# Shaping a nanobody against TolB

The site on the translocation protein TolB from Bacteroidota poses a mixed chemical problem. Nonpolar side chains on its strands lie beside loops that carry charges and glycines, so a binder has to cover hydrocarbon while accommodating polar groups close by.

The TolB sequence, possibly a single domain, is: MIGEGSFPKVSPDGKNITFVKYDLDKSKSRETGTLWIMSIEGDSPRQITDVNLGYATNPNWSPDSKNLIFQLTKKNKTDADIYVIDVNGENLRQYTVNKSNDFAPYWSIDDYIYFSSDRGAKASKYQIWRFKMKK

The starting nanobody is: QVQLQESGGGLVQAGGSLRLSCVASGRLSINTNLVWFRQAPGKERKFVAAIWLGDTQYAESVKGRFTISRDNAKNTVHLQMNSLKPEDTAVYYCHSLDLSLLEHYWGKGTQVTVSS

Backbone model:
């Protein structure tokens, strides 16, 4: 069973775990996913993204452990884009805006964002893309 | 309920190897996440390695030297520790996390001592 506490990732500094909680409400009017953080010992769980934001999933950590990068399908949208948020839940930033589905981001130590996308594909194939983080 | 028991600790010379085991009772499911921590004297517990459903993570200080693995049939997680260094000296704890219930359980620990 993967749905209830999925995609755990330990932060690079070894102090925290991020994970996703899904709401697959029997109402089926919408699927939601929210990002969570707790201490590496399992204490002090806290929600990072608002449920009304949409379907957030597949988080990973920035190399300095201060940000989460993730995919989000916003409310009323059908495609996912890559977002970053501070670990305190502030400063949500969007990094991809294409019509493509962009998902499964990874933030490398040399500040590239790698992600899967069907952009530029003629047969709905997914390929790995990357861009350099601006900082 | 879940009970965790570590074994396999001991005294070993630098450069040597040990294999730790963590046996769970109460039939931990394959969805249970297991983490090894260690605590050196006078220090905080620190993350060592984690095994998730189908994935693993390691602390930077142990990458390439330690390998975590799971035997679900025996409800056991192993930590193979190679190329041991004196700074690996610590009590090693296994820790079970249930992310759905936000529950966690600790083992009692096993001592690893690496002599120079």
């Amino acid at each position: 069973m993967i749905g209830e506490g999925s995609f755990p990732k330990v932060s690079p500094d070894g102090k925290n775990i991020t994970f996703v909680k899904y709401d697959l409400d029997k109402s089926k009017s919408r699927e939601t996913g929210t990002l969570w953080i707790m201490s590496i010992e399992g204490d002090s769980p806290r929600q990072i993204t608002d449920v009304n934001l949409g379907y957030a999933t597949n988080p990973n950590w920035s190399p300095d452990s201060k940000n989460l990068i993730f995919q989000l399908t916003k409310k009323n949208k059908t495609d996912a884009d890559i977002y970053v948020i501070d670990v305190n839940g502030e400063n949500l930033r969007q990094y991809t805006v294409n019509k493509s589905n962009d998902f499964a981001p990874y933030w490398s130590i040399d500040d590239y964002i790698y992600f899967s996308s069907d952009r530029g594909a003629k047969a709905s194939k997914y390929q790995i893309w990357r861009f350099k983080m601006k900082k | 309920q879940v009970q965790l028991q570590e074994s396999g600790g001991g005294l070993v010379q630098a450069g040597g190897s040990l294999r730790l085991s963590c046996v769970a009772s109460g039939r931990l499911s394959i969805n249970t996440n297991l983490v090894w921590f260690r605590q050196a004297p006078g220090k905080e517990r620190k993350f060592v390695a984690a095994i998730w459903l189908g994935d693993t993570q390691y602390a930077e200080s142990v990458k390439g030297r330690f390998t975590i693995s799971r035997d679900n049939a025996k409800n056991t997680v192993h930590l193979q520790m190679n190329s041991l260094k004196p700074e690996d000296t610590a009590v090693y704890y296994c820790h079970s996390l249930d992310l759905s219930l936000l529950e966690h359980y600790w083992g009692k620990g096993t001592q690893v001592t690496v002599s120079s």

Numbering is sequential along each chain rather than by an antibody scheme. All structures and effects described here are model predictions, untested by experiment. Each round modifies the best design so far and is compared with it.

## Round 1: lysine in place of Asn33

The nanobody's Asn33, in CDR1, only grazes TolB Pro8. Lysine is predicted to be severely damaging and is dropped. No reliable complex emerges, possibly because a charge is hard to accommodate beside TolB Pro8, Val10 and Ile17.

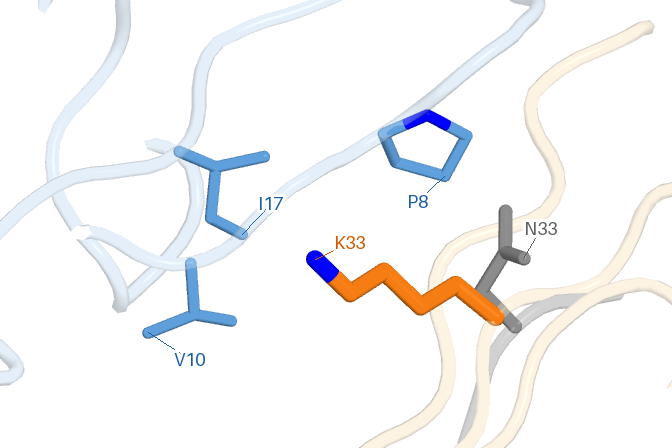
Lysine in place of Asn33, overlaid on the earlier pose near TolB Pro8, Val10 and Ile17, with the old side chain gray, the new one orange and target residues blue. The close-ups each come from a single predicted structure, whose polar contacts are dashed; some don't hold up in repeat predictions, and the text doesn't count them.

## Round 2: glutamine in place of Asn33, alanine in place of Leu102

Asn33 brushes TolB Pro8, while Leu102 in CDR3 rests on TolB Phe19 and Pro45. Predicted binding is greatly reduced, and neither change is kept. The binding mode becomes uncertain, and either the longer amide or the loss of leucine's bulk could be responsible.

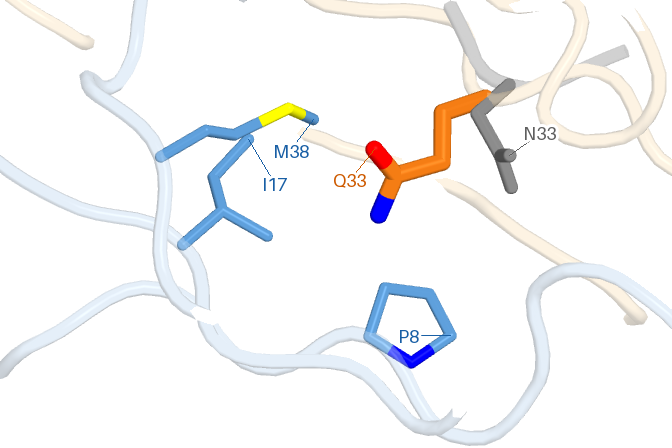
Glutamine in place of Asn33, overlaid on the earlier pose near TolB Pro8, Ile17 and Met38.

## Round 3: tyrosine in place of Leu53 and of Ser100

Leu53 in CDR2 has no persistent target contact, and Ser100 in CDR3 touches TolB Glu4. Predicted binding is improved, and both tyrosines are carried forward.

Tyr100 spreads across TolB Met1, Gly3, Glu4 and Lys21, hydrogen-bonding to Asp23 and, through its own backbone, to Lys21. The nanobody's Asn31 also gains backbone partners at TolB Gly3 and Gly5. Tyr53 makes no lasting contact, so Tyr100 is the likelier contributor, although neither change is tried alone.

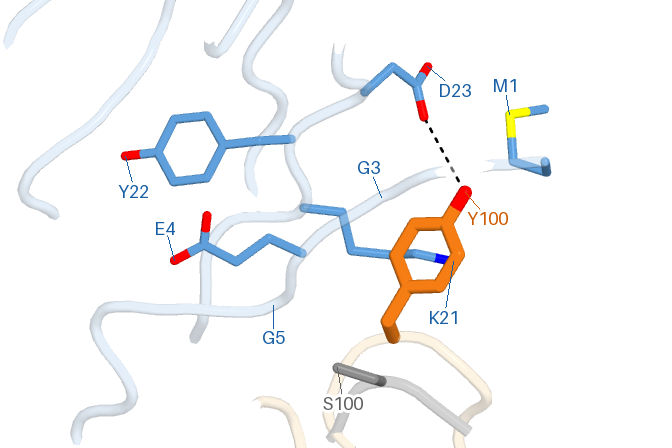
Tyrosine in place of Ser100, with TolB Met1, Gly3, Glu4, Gly5, Lys21, Tyr22 and Asp23.

## Round 4: leucine in place of Trp52 and of Tyr100

Trp52 in CDR2 lies against TolB Pro8, and Tyr100 has the contacts just described. The pair is predicted to be damaging and is discarded. Leu52 reaches TolB Pro8 and Ile17, but Leu100 has no stable partner. Losing tyrosine's ring and hydroxyl plausibly matters, though position 52 may share the cost.

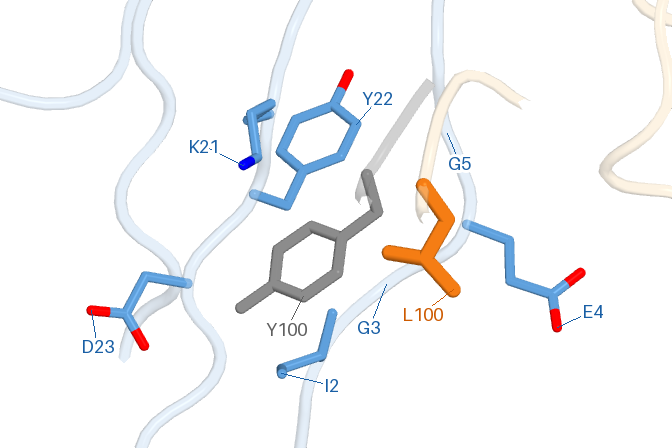
Leucine in place of Tyr100, with TolB Ile2, Gly3, Glu4, Gly5, Lys21, Tyr22 and Asp23.

## Round 5: arginine in place of Leu99, phenylalanine in place of His104

In CDR3, Leu99 nestles against TolB Gly5, Pro8 and Phe19. His104 touches TolB Gly42 and hydrogen-bonds to Asp43 and the Glu41 backbone. Predicted binding is sharply reduced, so both residues stay. The model finds no convincing arrangement. Burying arginine on a nonpolar patch is a likely penalty, but phenylalanine cannot be cleared.

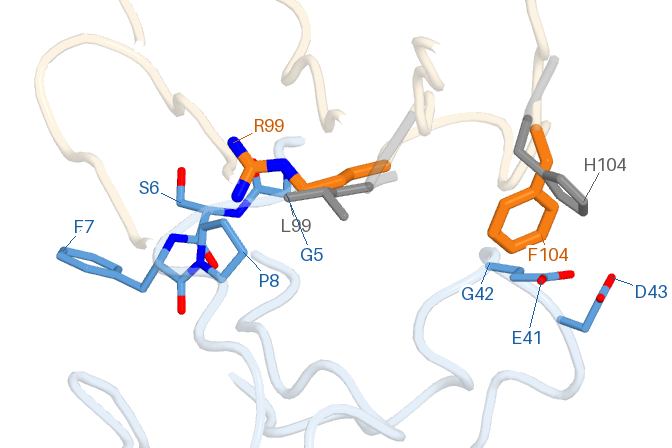
Arginine in place of Leu99 and phenylalanine in place of His104, overlaid on the earlier pose near TolB Gly5, Ser6, Phe7, Pro8, Glu41, Gly42 and Asp43.

## Round 6: proline in place of Trp52, isoleucine in place of Leu99

Both original residues contact TolB Pro8, and Leu99 also meets Gly5 and Phe19. This combination is predicted to be highly damaging and is set aside. It yields no dependable pose. Proline may distort CDR2, or isoleucine's branch near the backbone may fit poorly.

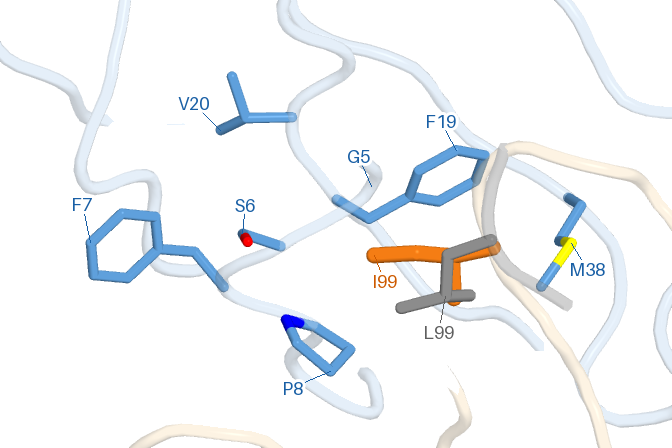
Isoleucine in place of Leu99, overlaid on the earlier pose near TolB Gly5, Ser6, Phe7, Pro8, Phe19, Val20 and Met38.

## Round 7: leucine in place of Asn33

Asn33 now has no consistent target contact. Leucine is predicted to be advantageous and joins the best design so far. It settles on TolB Pro8, whose backbone gains a hydrogen bond from the nanobody's Gln57, while Asn31 and Tyr100 give up some contacts. A nonpolar side chain of similar size probably suits the proline ring better than an amide does.

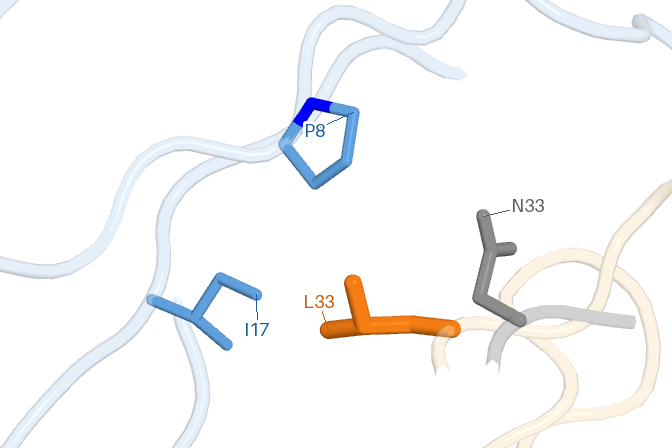
Leucine in place of Asn33, with TolB Pro8 and Ile17.

## Round 8: tyrosine in place of Leu33

Leu33 sits on TolB Pro8. With tyrosine, predicted binding is greatly reduced, and leucine stays. The ring reaches TolB Val10 and Ile17 as well as Pro8, but the nanobody's Gln57 loses its bond to the Pro8 backbone. Despite touching more, tyrosine may be too bulky here or may bury its hydroxyl without a partner.

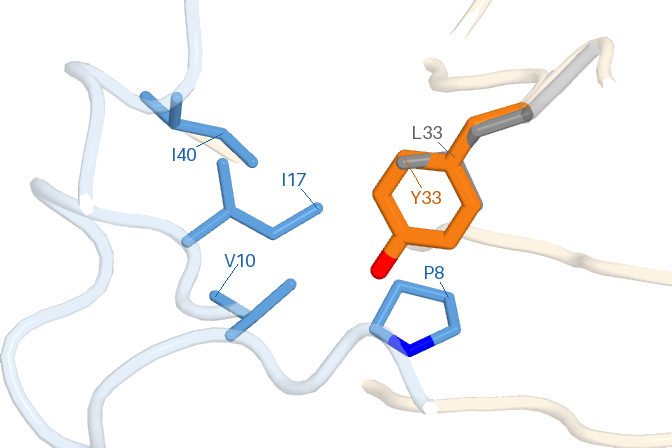
Tyrosine in place of Leu33, with TolB Pro8, Val10, Ile17 and Ile40.

## Round 9: arginine in place of Trp52

In the current model, Trp52 covers TolB Gly3, Glu4, Ser6 and Pro8 and hydrogen-bonds to the Glu4 backbone. Predicted binding is essentially unchanged, so tryptophan is retained. Arginine forms a salt bridge with TolB Glu4, hydrogen-bonds to Ser6 and the Gly5 backbone, and still lies along Pro8. These polar interactions seem to compensate for the lost ring.

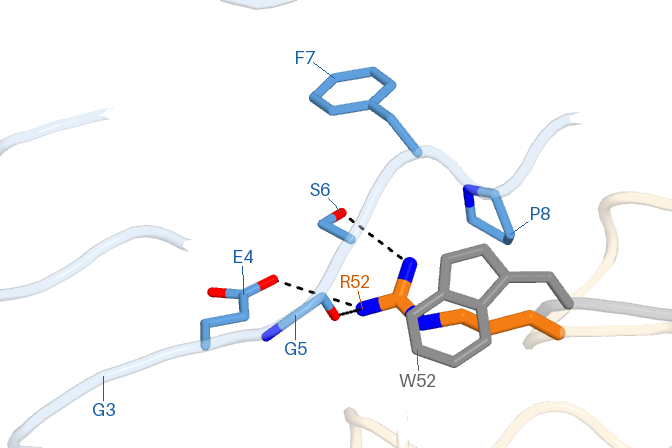
Arginine in place of Trp52, with TolB Gly3, Glu4, Gly5, Ser6, Phe7 and Pro8.

## Round 10: arginine in place of Leu33, serine in place of Gln57

Leu33 contacts TolB Pro8. Gln57 in CDR2 lies against TolB Lys9 and Val10 and bonds to the Pro8 and Val10 backbones. The changes are predicted to be very damaging and are rejected. No credible complex forms. Arginine may repeat lysine's difficulty at position 33, and serine may be too short for those backbone bonds.

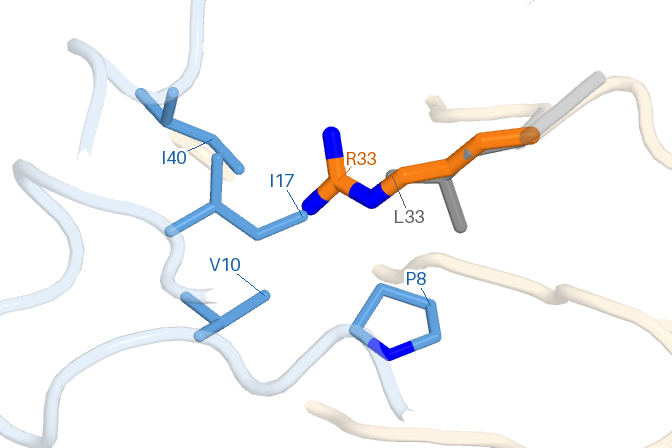
Arginine in place of Leu33, overlaid on the earlier pose near TolB Pro8, Val10, Ile17 and Ile40.

## Round 11: valine in place of His104

His104 touches TolB Gly42 and bonds to Asp43 and the Glu41 backbone. Predicted binding is improved, and valine is adopted.

Val104 lies against TolB Glu41 and Gly42 without those hydrogen bonds, and the nanobody shifts. Its Leu33 now reaches TolB Ile17, Val35 meets TolB Val10, and Phe37 meets TolB Gly14, while a few other contacts lapse. The smaller side chain may allow a snugger fit across the interface.

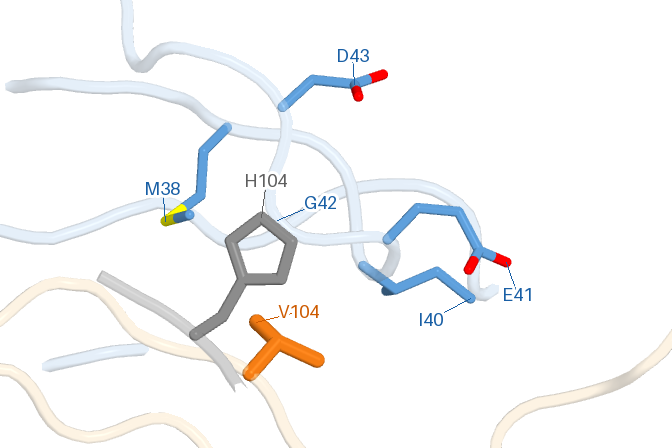
Valine in place of His104, with TolB Met38, Ile40, Glu41, Gly42 and Asp43.

## Round 12: arginine in place of Trp52, glutamate in place of Tyr100

After the shift, Trp52 rests on TolB Ser6, Phe7 and Pro8, and Tyr100 on TolB Glu4. Predicted binding is strongly reduced, and the pair is abandoned. Arg52 keeps only TolB Pro8, and Glu100 scarcely reaches TolB Ile2. Repulsion from TolB Glu4 is a possible cause. Arginine was tolerated in round 9, but in a different pose, so it may contribute too.

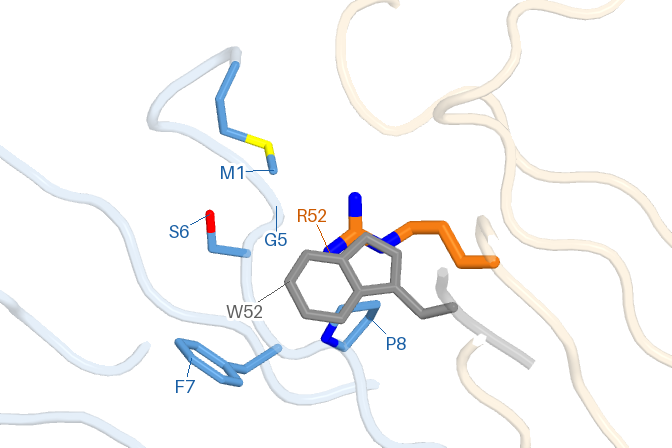
Arginine in place of Trp52, with TolB Met1, Gly5, Ser6, Phe7 and Pro8.

## Round 13: glycine in place of Ala50

Ala50 in CDR2 lightly touches TolB Val10. Glycine is predicted to be damaging, so alanine remains. Gly50 has no regular partner, and the contacts that Leu33, Val35 and Phe37 gained in round 11 disappear. The methyl group may support the shifted fit, or glycine may loosen the strand.

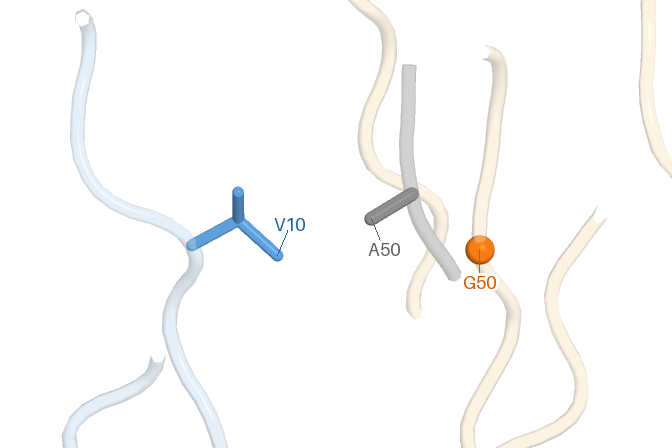
Glycine in place of Ala50, with TolB Val10.

## Round 14: phenylalanine in place of Trp52

Trp52 spans TolB Ser6, Phe7 and Pro8. Phenylalanine leaves predicted binding reduced and is not kept. It touches TolB Gly3, Glu4, Ser6 and Pro8, but the nanobody's Leu33 loses TolB Pro8 and its Val35 loses TolB Val10. A side chain shorter than tryptophan or arginine may seat the neighbouring residues less well.

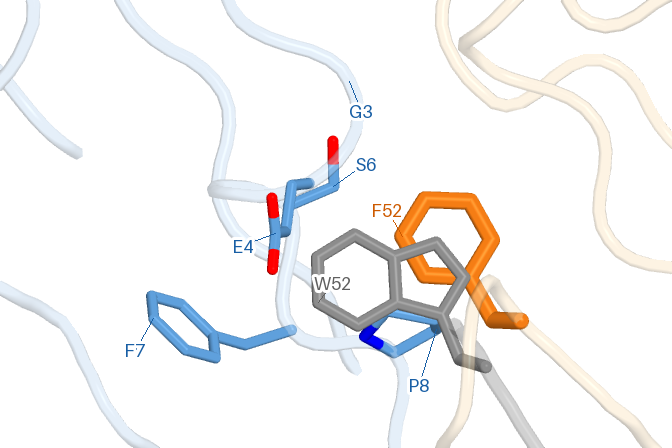
Phenylalanine in place of Trp52, with TolB Gly3, Glu4, Ser6, Phe7 and Pro8.

## Round 15: tryptophan in place of Leu99

Leu99 fits against TolB Gly5, Pro8 and Phe19 and shares a backbone hydrogen bond with Gly5. Tryptophan is predicted to be severely damaging, and leucine is kept. The indole touches more of TolB, including Ile17 and Met38, but the Gly5 bond is gone and the nanobody's Leu33, Val35 and Leu97 each lose a nonpolar partner. Its bulk probably displaces them.

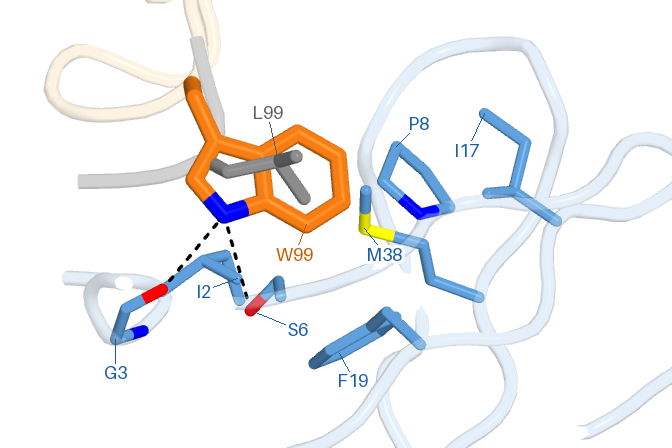
Tryptophan in place of Leu99, with TolB Ile2, Gly3, Ser6, Pro8, Ile17, Phe19 and Met38.

## Round 16: aspartate in place of Leu33, glutamine in place of Leu102

Leu33 covers TolB Pro8 and Ile17, and Leu102 covers TolB Phe19. Predicted binding is greatly reduced, and both leucines stay. The variant cannot be placed with confidence. Each change puts a polar group on nonpolar surface, and their separate costs are unknown.

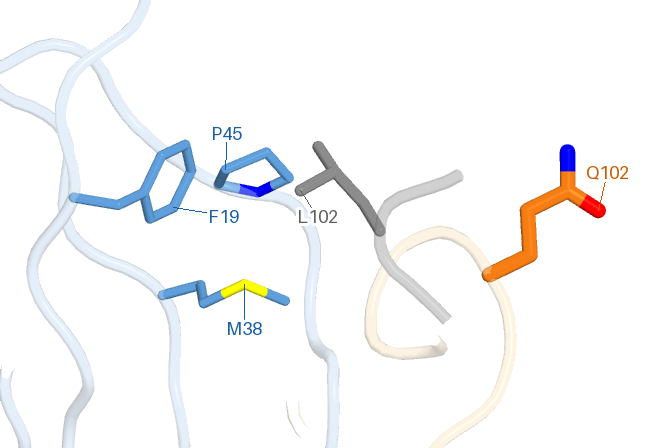
Glutamine in place of Leu102, overlaid on the earlier pose near TolB Phe19, Met38 and Pro45.

## Round 17: glycine in place of Leu97

Leu97 in CDR3 bridges TolB Ile17 and Met38. Glycine is predicted to be damaging and is not adopted. It holds neither contact, so the likely cost is uncovered nonpolar surface, perhaps with a more flexible loop.

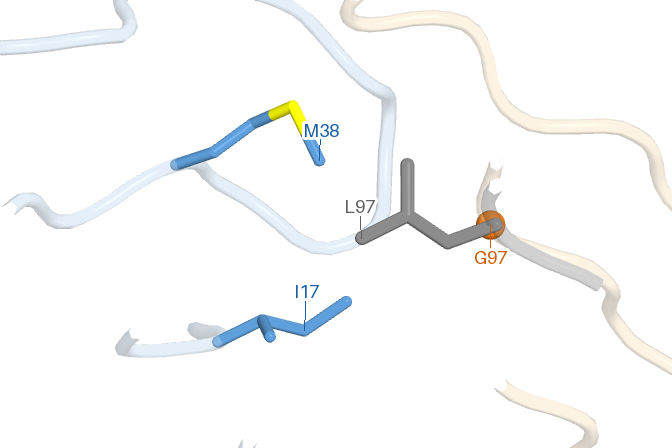
Glycine in place of Leu97, with TolB Ile17 and Met38.

## The resulting design

The best design overall comes from round 11 and carries Leu33, Tyr53, Tyr100 and Val104. Its predicted binding is greatly improved over the start, and its interface is modelled with confidence.

Its sequence is: QVQLQESGGGLVQAGGSLRLSCVASGRLSINTLLVWFRQAPGKERKFVAAIWYGDTQYAESVKGRFTISRDNAKNTVHLQMNSLKPEDTAVYYCHSLDLYLLEVYWGKGTQVTVSS

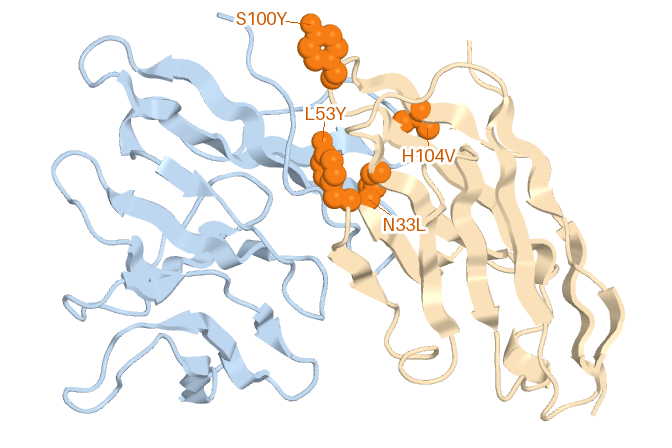
The final complex, with TolB pale blue, the nanobody pale orange and side chains that differ from the start as orange spheres.

## What this site wants from a binder

The predictions favor medium-sized aliphatic side chains over TolB Pro8, Ile17, Phe19 and Met38, supplied here by the nanobody's Leu33, Leu97, Leu99 and Leu102. Support for Leu102 comes only from paired changes. Nearby, they favor alanine over glycine at position 50, and valine over histidine at 104 beside TolB Glu41 and Gly42.

Larger side chains are favored along TolB's N-terminal loop. Tryptophan suits position 52, where arginine matches it in one pose. Tyrosine appears to suit position 100, although it is never tested alone.

Polar contacts surround this core in the final model. The nanobody's Asn31, Gln57 and His95 bond to the TolB backbone at Gly5, Val10 and Ile40 respectively, and its framework Arg45 pairs with TolB Glu41. Their individual worth is not established.

The predictions argue against charge at position 33, large aromatic rings at 33 or 99, and glycine at 50 or 97. Less directly, they discourage arginine at 99 and glutamate at 100. They favor side chains that leave their neighbours well seated over those that simply touch more of TolB.